Our target is FlbD, a flagellar protein from Actinomycetes, and our sequence may be just one domain of it. The site combines a strand and loop near the N-terminus, neighbouring loops, and a helix bearing acidic and hydrophobic side chains.

Here is the target: MILVTRLNGPAFALNPDLVERADCTPDTVITLVDGTKYVIAESVPEFIELVRTYRASLISAAQRMEPTPEPVFDDDPDSDSADVTNVVPLHRKER

We start from this antibody Fv: VH: QVQLQQSGPRLVRPSQTLSLTCAISGDSISSIYSRWSWIRQSPSRGLEWLGRTFVGFIVINYYAVSVKSRITVNPDTSRNQFTLQLNSVTPEDTALYYCARSDRTSSSAGALDYWGQGTLVTVSS VL: QSALTQPASVSGSPGQSITISCTGTSSDVGGLRGLSWYQQHPDKAPKVLLYDVSKRPSGVSSRFSGSKSGNTASLTISGLQAEDQADYHCSSLASSSSLVFGGGTKLTVL

Modelled complex:
Amino acid sequence: MILVTRLNGPAFALNPDLVERADCTPDTVITLVDGTKYVIAESVPEFIELVRTYRASLISAAQRMEPTPEPVFDDDPDSDSADVTNVVPLHRKER
Amino acid sequence: QVQLQQSGPRLVRPSQTLSLTCAISGDSISSIYSRWSWIRQSPSRGLEWLGRTFVGFIVINYYAVSVKSRITVNPDTSRNQFTLQLNSVTPEDTALYYCARSDRTSSSAGALDYWGQGTLVTVSS
Amino acid sequence: QSALTQPASVSGSPGQSITISCTGTSSDVGGLRGLSWYQQHPDKAPKVLLYDVSKRPSGVSSRFSGSKSGNTASLTISGLQAEDQADYHCSSLASSSSLVFGGGTKLTVL
């Protein structure tokens, strides 16, 4: 999500993955893939830079995360086994 | 609190370059939601926006048409400051110069919420 | 000439309400996009009073209010006080990349 500003309106969070195009006419008009349009205060170059900064920050954050260990299933129900969440093992040491 | 502190010479000769510095405290020049502007004020023209800088992965600058051929705004991320350079000055560039911030995280697009103290620059022989 | 037109001066007595207008005279500023108002006392930097037509920053008195109709914005000061004597400037985005100021209005409190 990136923060963009409506002309004479509140800032709002925009999902940049839903943006089809940005036009300057002379205001910046964002067109979403569903045809919805927003007029924003940011220039087209500034908008591109906001999207770039957002995507770069996600990559940087992901590179600093340790890989989640592969889940290990254990037949012993009384073990101190790791629990399983979406991406973590069922028992033992959690990451 | 955000504070903008201006510095630079107050007297400049015609045809030379006017150069001013704005040091920022309480915010970062690299904030993706902040824009950093130069404005001047004279009795004949009132308040006149000169240009702004935005610091992302690349620097994006915009300048007023009236000065576009003569102006440069340079951010310095290591010193948390930005400079105004106005080339080939004439006595008509005599004005009170301000730096200012706009913050786009709320709904204050274009609003200048923090201003420097002002620097009166005189262009004369 | 500025593309935003303000009256050169206005005056009022303490306790009265006064209104200062700001009119966009070109298609570039007639929408009054990002319309803001600034108060400037002598020898001081401008201070933002209103942004986005009518919104007040923290610390600005509710005596200051703003509105827009067509290509004209209005700043209204109710309950006029001696310290309201100052210059008042409007500003608008001329495009997503530039900012324009009005010529300014000197308010005199009688």

Numbering is sequential along each chain, and antibody residues are always marked heavy or light. Every structure and outcome here comes from a computational prediction, with nothing measured at the bench.

At the start, heavy R35 and heavy R52 form salt bridges with target E46, and CDR-H2 lies along that helix. CDR-L1 offers backbone hydrogen bonds to target N8.

The first design combines heavy F54P, heavy S107G, light L93G and light S96D. Heavy F54 rests on target E49, light S96 on target S43, and light L93 grazes target L7 and A41; heavy S107 has no lasting contact. It ranks worse than the start, which remains the current lead. The model cannot place it reliably. Proline and glycines may unsettle the loops, but we cannot blame any one swap.

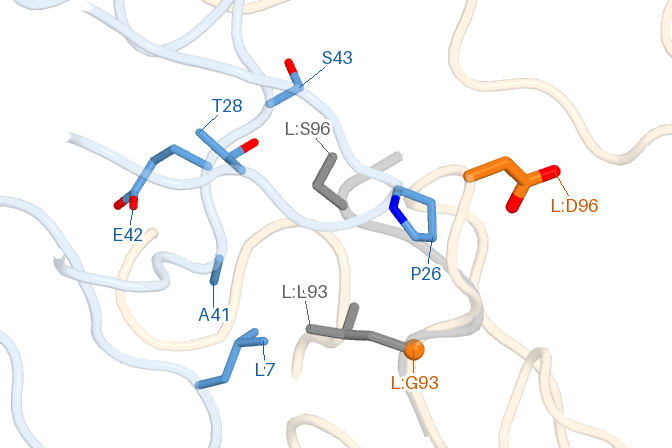
Light S96D and light L93G are laid onto the earlier pose, with old side chains gray, new ones orange, and target residues including L7, A41 and S43 blue. Each close-up shows one of several predicted models, with close polar atoms joined by dashes; some don't hold up in repeat predictions, and the text doesn't count them.

Next come heavy I32V, heavy G110N, light R33K and light P57A. Heavy I32 sits against target L50 and T53, while light R33 lies on target L7 and salt-bridges D27. The other two have no regular partners. This design scores above the start and becomes the current lead. Valine and lysine preserve those contacts, and heavy N110 brushes target T5, R6, L7 and A41. Light G34 gains a backbone hydrogen bond with target L7, and light D52 meets target G9. A closer fit around that loop may explain the gain.

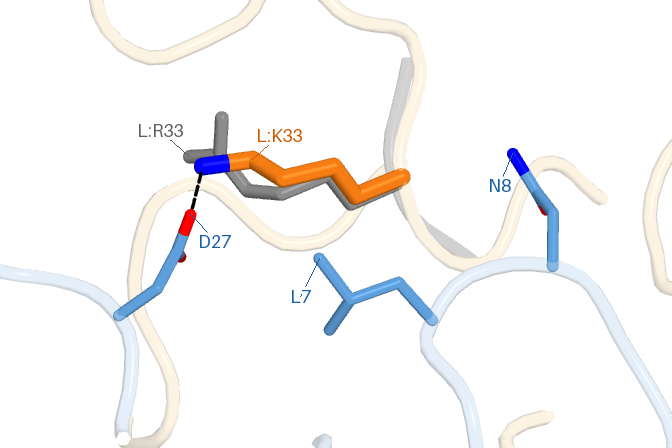
Light R33K is shown beside target L7, N8 and D27.

Now take heavy T105A, where threonine only skims target L3. It ranks worse, so threonine stays. Alanine skims the same residue, but light L32, G34 and L35 lose their backbone hydrogen bonds to target N8. The effect may be indirect, through the shape of CDR-H3.

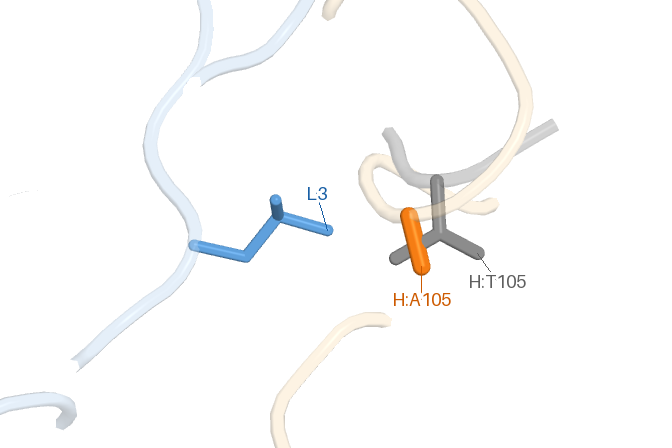
Heavy T105A appears next to target L3.

Heavy R104L replaces an arginine lying against target E42. The design ranks about level with the current lead and is not kept. Leucine settles on target L3, V4 and A11, and those same bonds to target N8 disappear. Perhaps the new hydrophobic contact offsets what is lost.

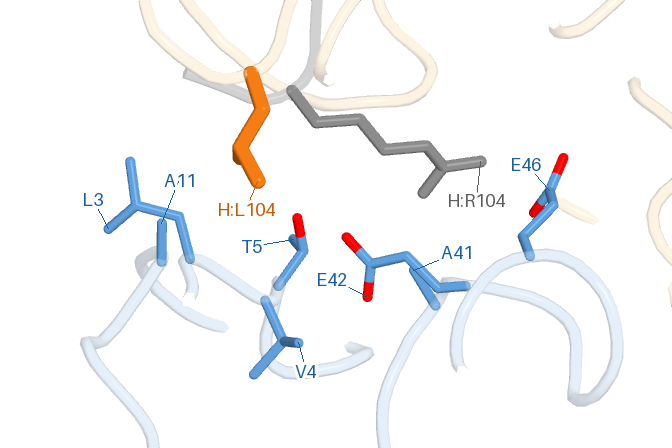
Heavy R104L is drawn with target residues including L3, V4, A11 and E42.

Heavy V32I and heavy N110G together restore two starting residues. The valine touches target L50 and T53; the asparagine grazes target T5 through L7 and A41. The ranking hardly moves, and the current lead stands. Isoleucine covers the same patch, glycine has no steady partner, and heavy R104 picks up target T5. This suggests that the earlier gain owes more to light R33K, light P57A or both.

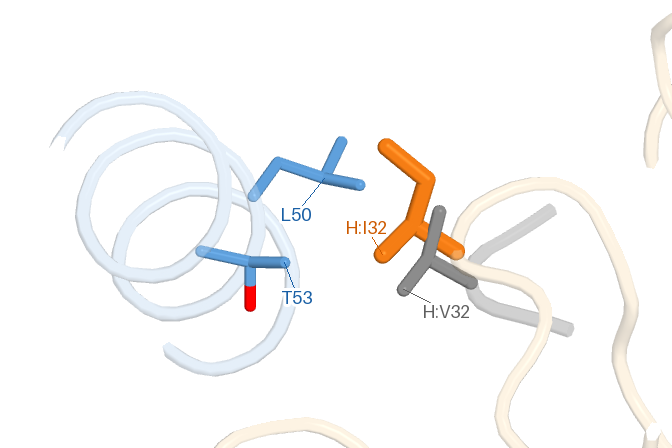
Heavy V32I is shown against target L50 and T53.

What about light L32V? This leucine hydrogen-bonds through its backbone to target N8. The swap scores below the current lead. Valine makes only glancing contact with target L7 and N8. Light K33 leaves target L7 and D27 for N8, and light G34 loses its bond to target L7. Valine branches close to the backbone, which may distort CDR-L1.

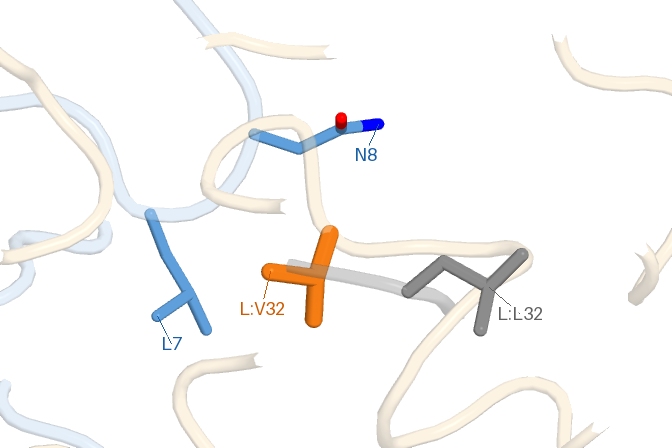
Light L32V appears near target L7 and N8, with the old binder laid onto the new pose.

In CDR-L3, light S97T changes a serine with no consistent target contact. It ranks better, and we carry it forward. Threonine just reaches target S43. Its extra methyl group may fill a little space or steady the loop, though so faint a contact explains little.

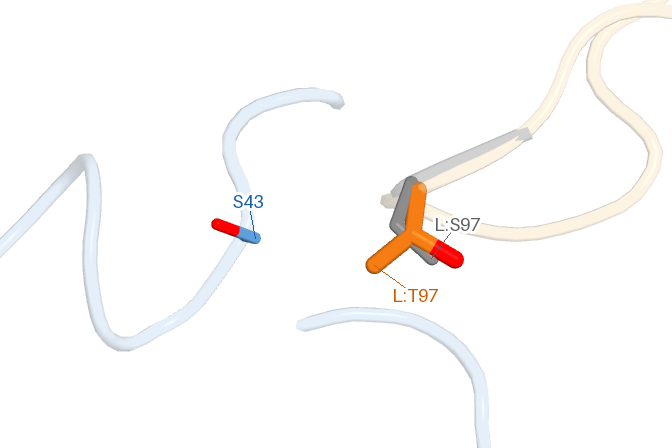
Light S97T is drawn beside target S43.

Heavy S34R changes another serine without a steady partner, in CDR-H1. This scores above the current lead and replaces it. The arginine finds no partner either. However, heavy Y33 now hydrogen-bonds to the backbone of target L3 and leans on target L50, while heavy R104 comes off target E42. The benefit plausibly comes from repositioning the neighbouring tyrosine.

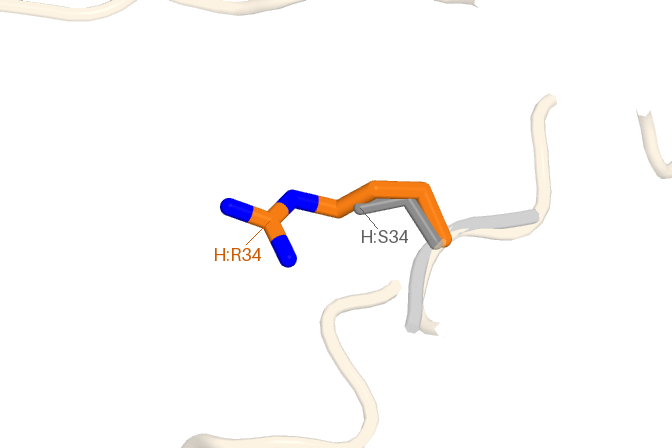
Heavy S34R is shown with no target residue near enough to draw.

Now pair heavy V32S with heavy F57N. The valine covers target L50 and T53. The phenylalanine lies across target R52, T53 and A56, its backbone bonded to target E49. This design ranks far worse and is dropped. The antibody adopts a different pose, with serine hydrogen-bonding to target T5 and asparagine to the backbone of target L3. Smaller, polar side chains probably give up the hydrophobic hold on the helix, though we cannot separate the two swaps.

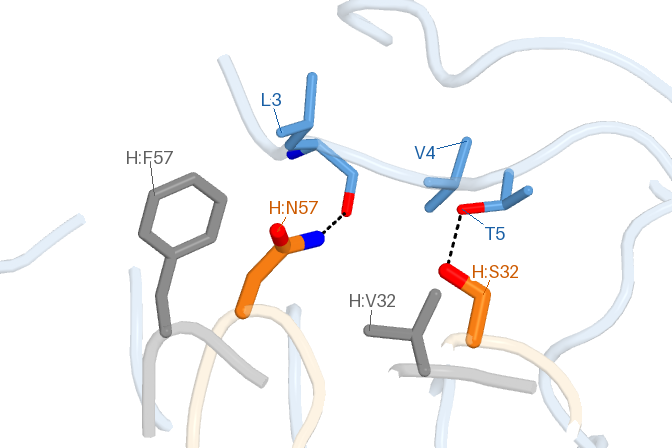
Heavy F57N and heavy V32S appear with target L3, V4 and T5, the old binder laid onto the new pose.

Another pair is heavy F54M and heavy L112F. Heavy F54 presses against target E46 and E49, while heavy L112 has no regular contact. Together they rank better, giving us a new current lead. Methionine meets the same glutamates, and heavy F112 stays off the target. A flexible methionine may fit along the glutamates' carbon chains more comfortably than a rigid ring.

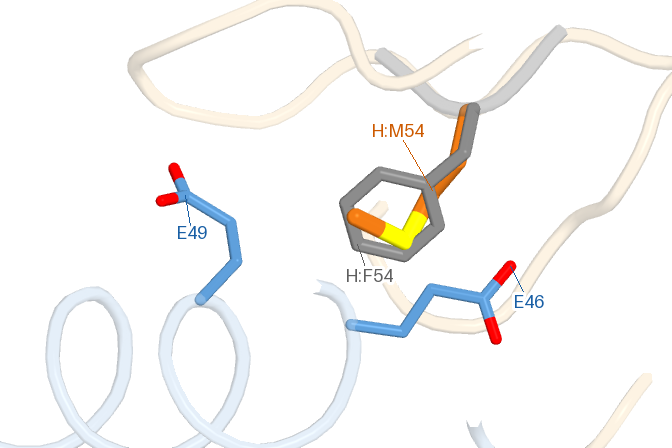
Heavy F54M is shown with target E46 and E49.

Heavy M54F alone puts the ring back where methionine touches target E46 and E49. It scores below the current lead. Phenylalanine still reaches both, but heavy I60 loses contact with target E49. So methionine itself helps here, possibly by letting its neighbour settle, and we keep it.

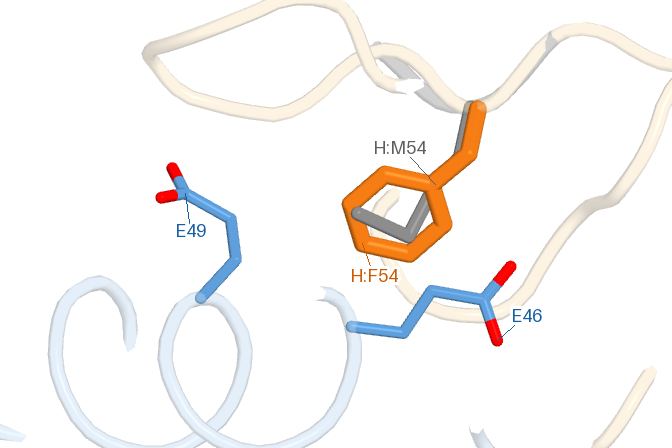
Heavy M54F is shown with target E46 and E49.

Moving to CDR-H3, heavy S102I replaces a serine that has no stable target contact. The design ranks better and takes over as the current lead. Isoleucine has none either, so contacts do not explain this. It might support the loop from within.

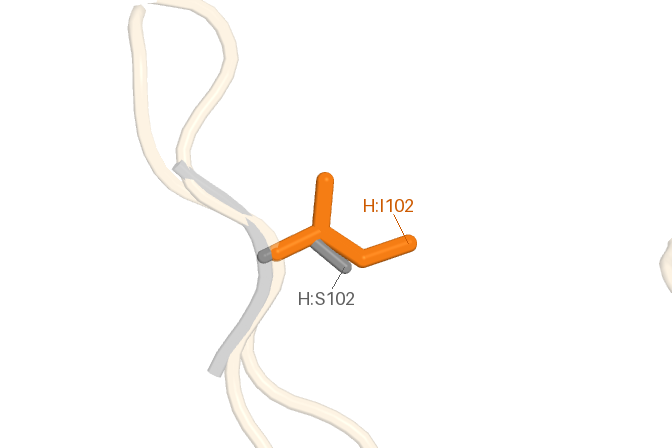
Heavy S102I appears without target residues, none being close enough to draw.

Light K33T removes the lysine that rests on target L7 and pairs with target D27. It scores about the same, and lysine is retained. Threonine keeps the contact with target L7 but loses the salt bridge, suggesting that this charge pair contributes little.

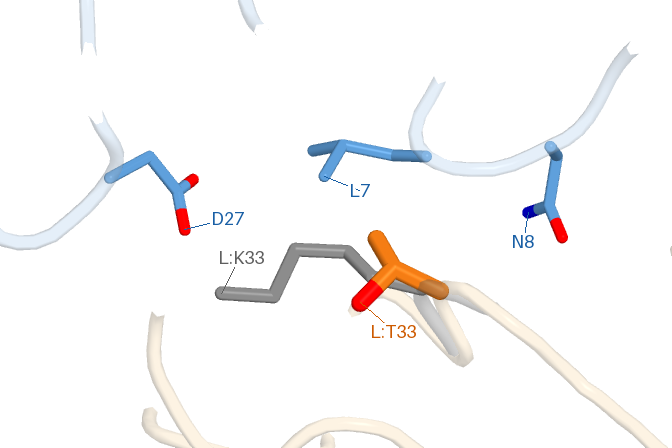
Light K33T is drawn near target L7, N8 and D27.

Consider heavy R104Y, at an arginine that now salt-bridges target E42. It ranks worse than the current lead. Tyrosine lies on target T5, while heavy N110 and light D52 lose hydrogen bonds to the target backbone at L7 and G9, respectively. Since leucine is tolerated in an earlier design, the bulky ring may matter more than the missing charge.

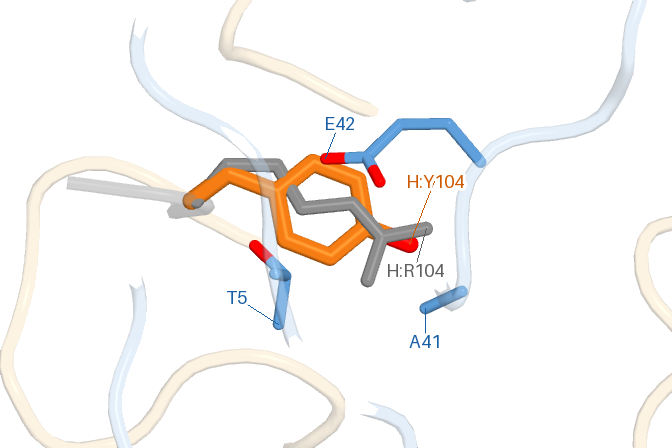
Heavy R104Y is shown among target T5, A41 and E42.

With heavy N110E, we change an asparagine that by now hydrogen-bonds to the backbone of target R6 and L7. The result scores below the current lead. Glutamate rests on target T5 instead, and light L32 and L35 lose their bonds to target N8. Glutamate cannot donate hydrogen bonds as asparagine does, but glycine appears tolerated here, so added charge or length is the likelier problem.

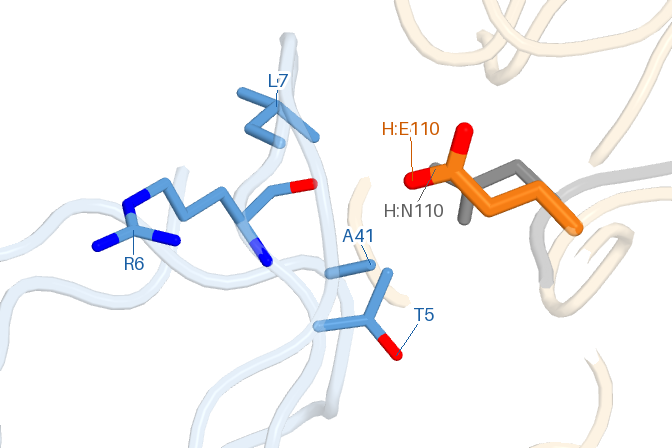
Heavy N110E appears beside target T5, R6, L7 and A41.

In CDR-L2, light V53T alters a valine in faint contact with target N8. Its rank is essentially unchanged, and valine stays. Threonine grazes the same residue, while light L32 and L35 again lose their bonds to it. Losing those bonds, then, need not lower the ranking.

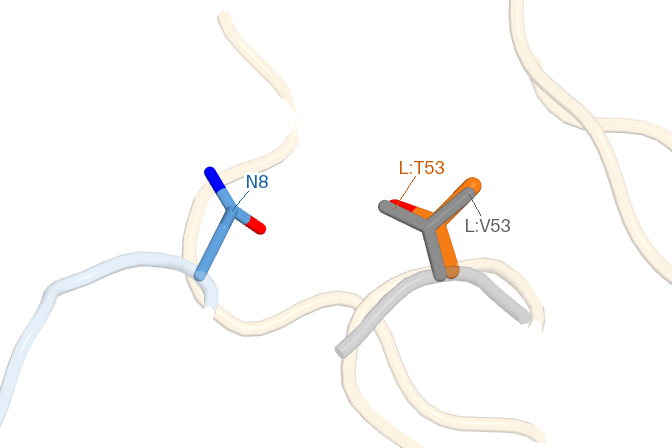
Light V53T is drawn next to target N8.

The best design overall is therefore the one that adds heavy S102I. It also carries heavy I32V, S34R, F54M, G110N and L112F, with light R33K, P57A and S97T. It ranks far better than the start, and its interface is predicted with confidence.

Here is its sequence: VH: QVQLQQSGPRLVRPSQTLSLTCAISGDSISSVYRRWSWIRQSPSRGLEWLGRTMVGFIVINYYAVSVKSRITVNPDTSRNQFTLQLNSVTPEDTALYYCARIDRTSSSANAFDYWGQGTLVTVSS VL: QSALTQPASVSGSPGQSITISCTGTSSDVGGLKGLSWYQQHPDKAPKVLLYDVSKRASGVSSRFSGSKSGNTASLTISGLQAEDQADYHCSSLASSTSLVFGGGTKLTVL

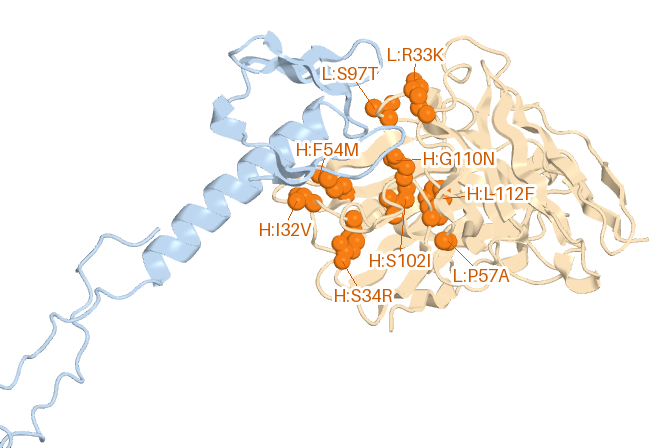
The whole final complex shows the target in pale blue, the binder in pale orange, and side chains that differ from the start as orange spheres.

So what does this target want? Along its helix, the predictions favor hydrophobic side chains: valine or isoleucine at heavy 32, phenylalanine at heavy 57, and methionine over phenylalanine at heavy 54. Heavy R35 and heavy R52 pair with target E46, and heavy Y33, I60 and Y62 add contacts, although none of these is swapped.

At the target's L7 and N8 loop, the predictions favor leucine at light 32 and an uncharged residue such as asparagine at heavy 110, while light 33 can do without its charge. Heavy 104 accepts arginine or leucine. At or beyond the interface's edge, they favor heavy R34, heavy I102, heavy T105 and light T97. They argue against making heavy 32 and 57 polar together, and against valine at light 32, tyrosine at heavy 104, alanine at heavy 105 and glutamate at heavy 110.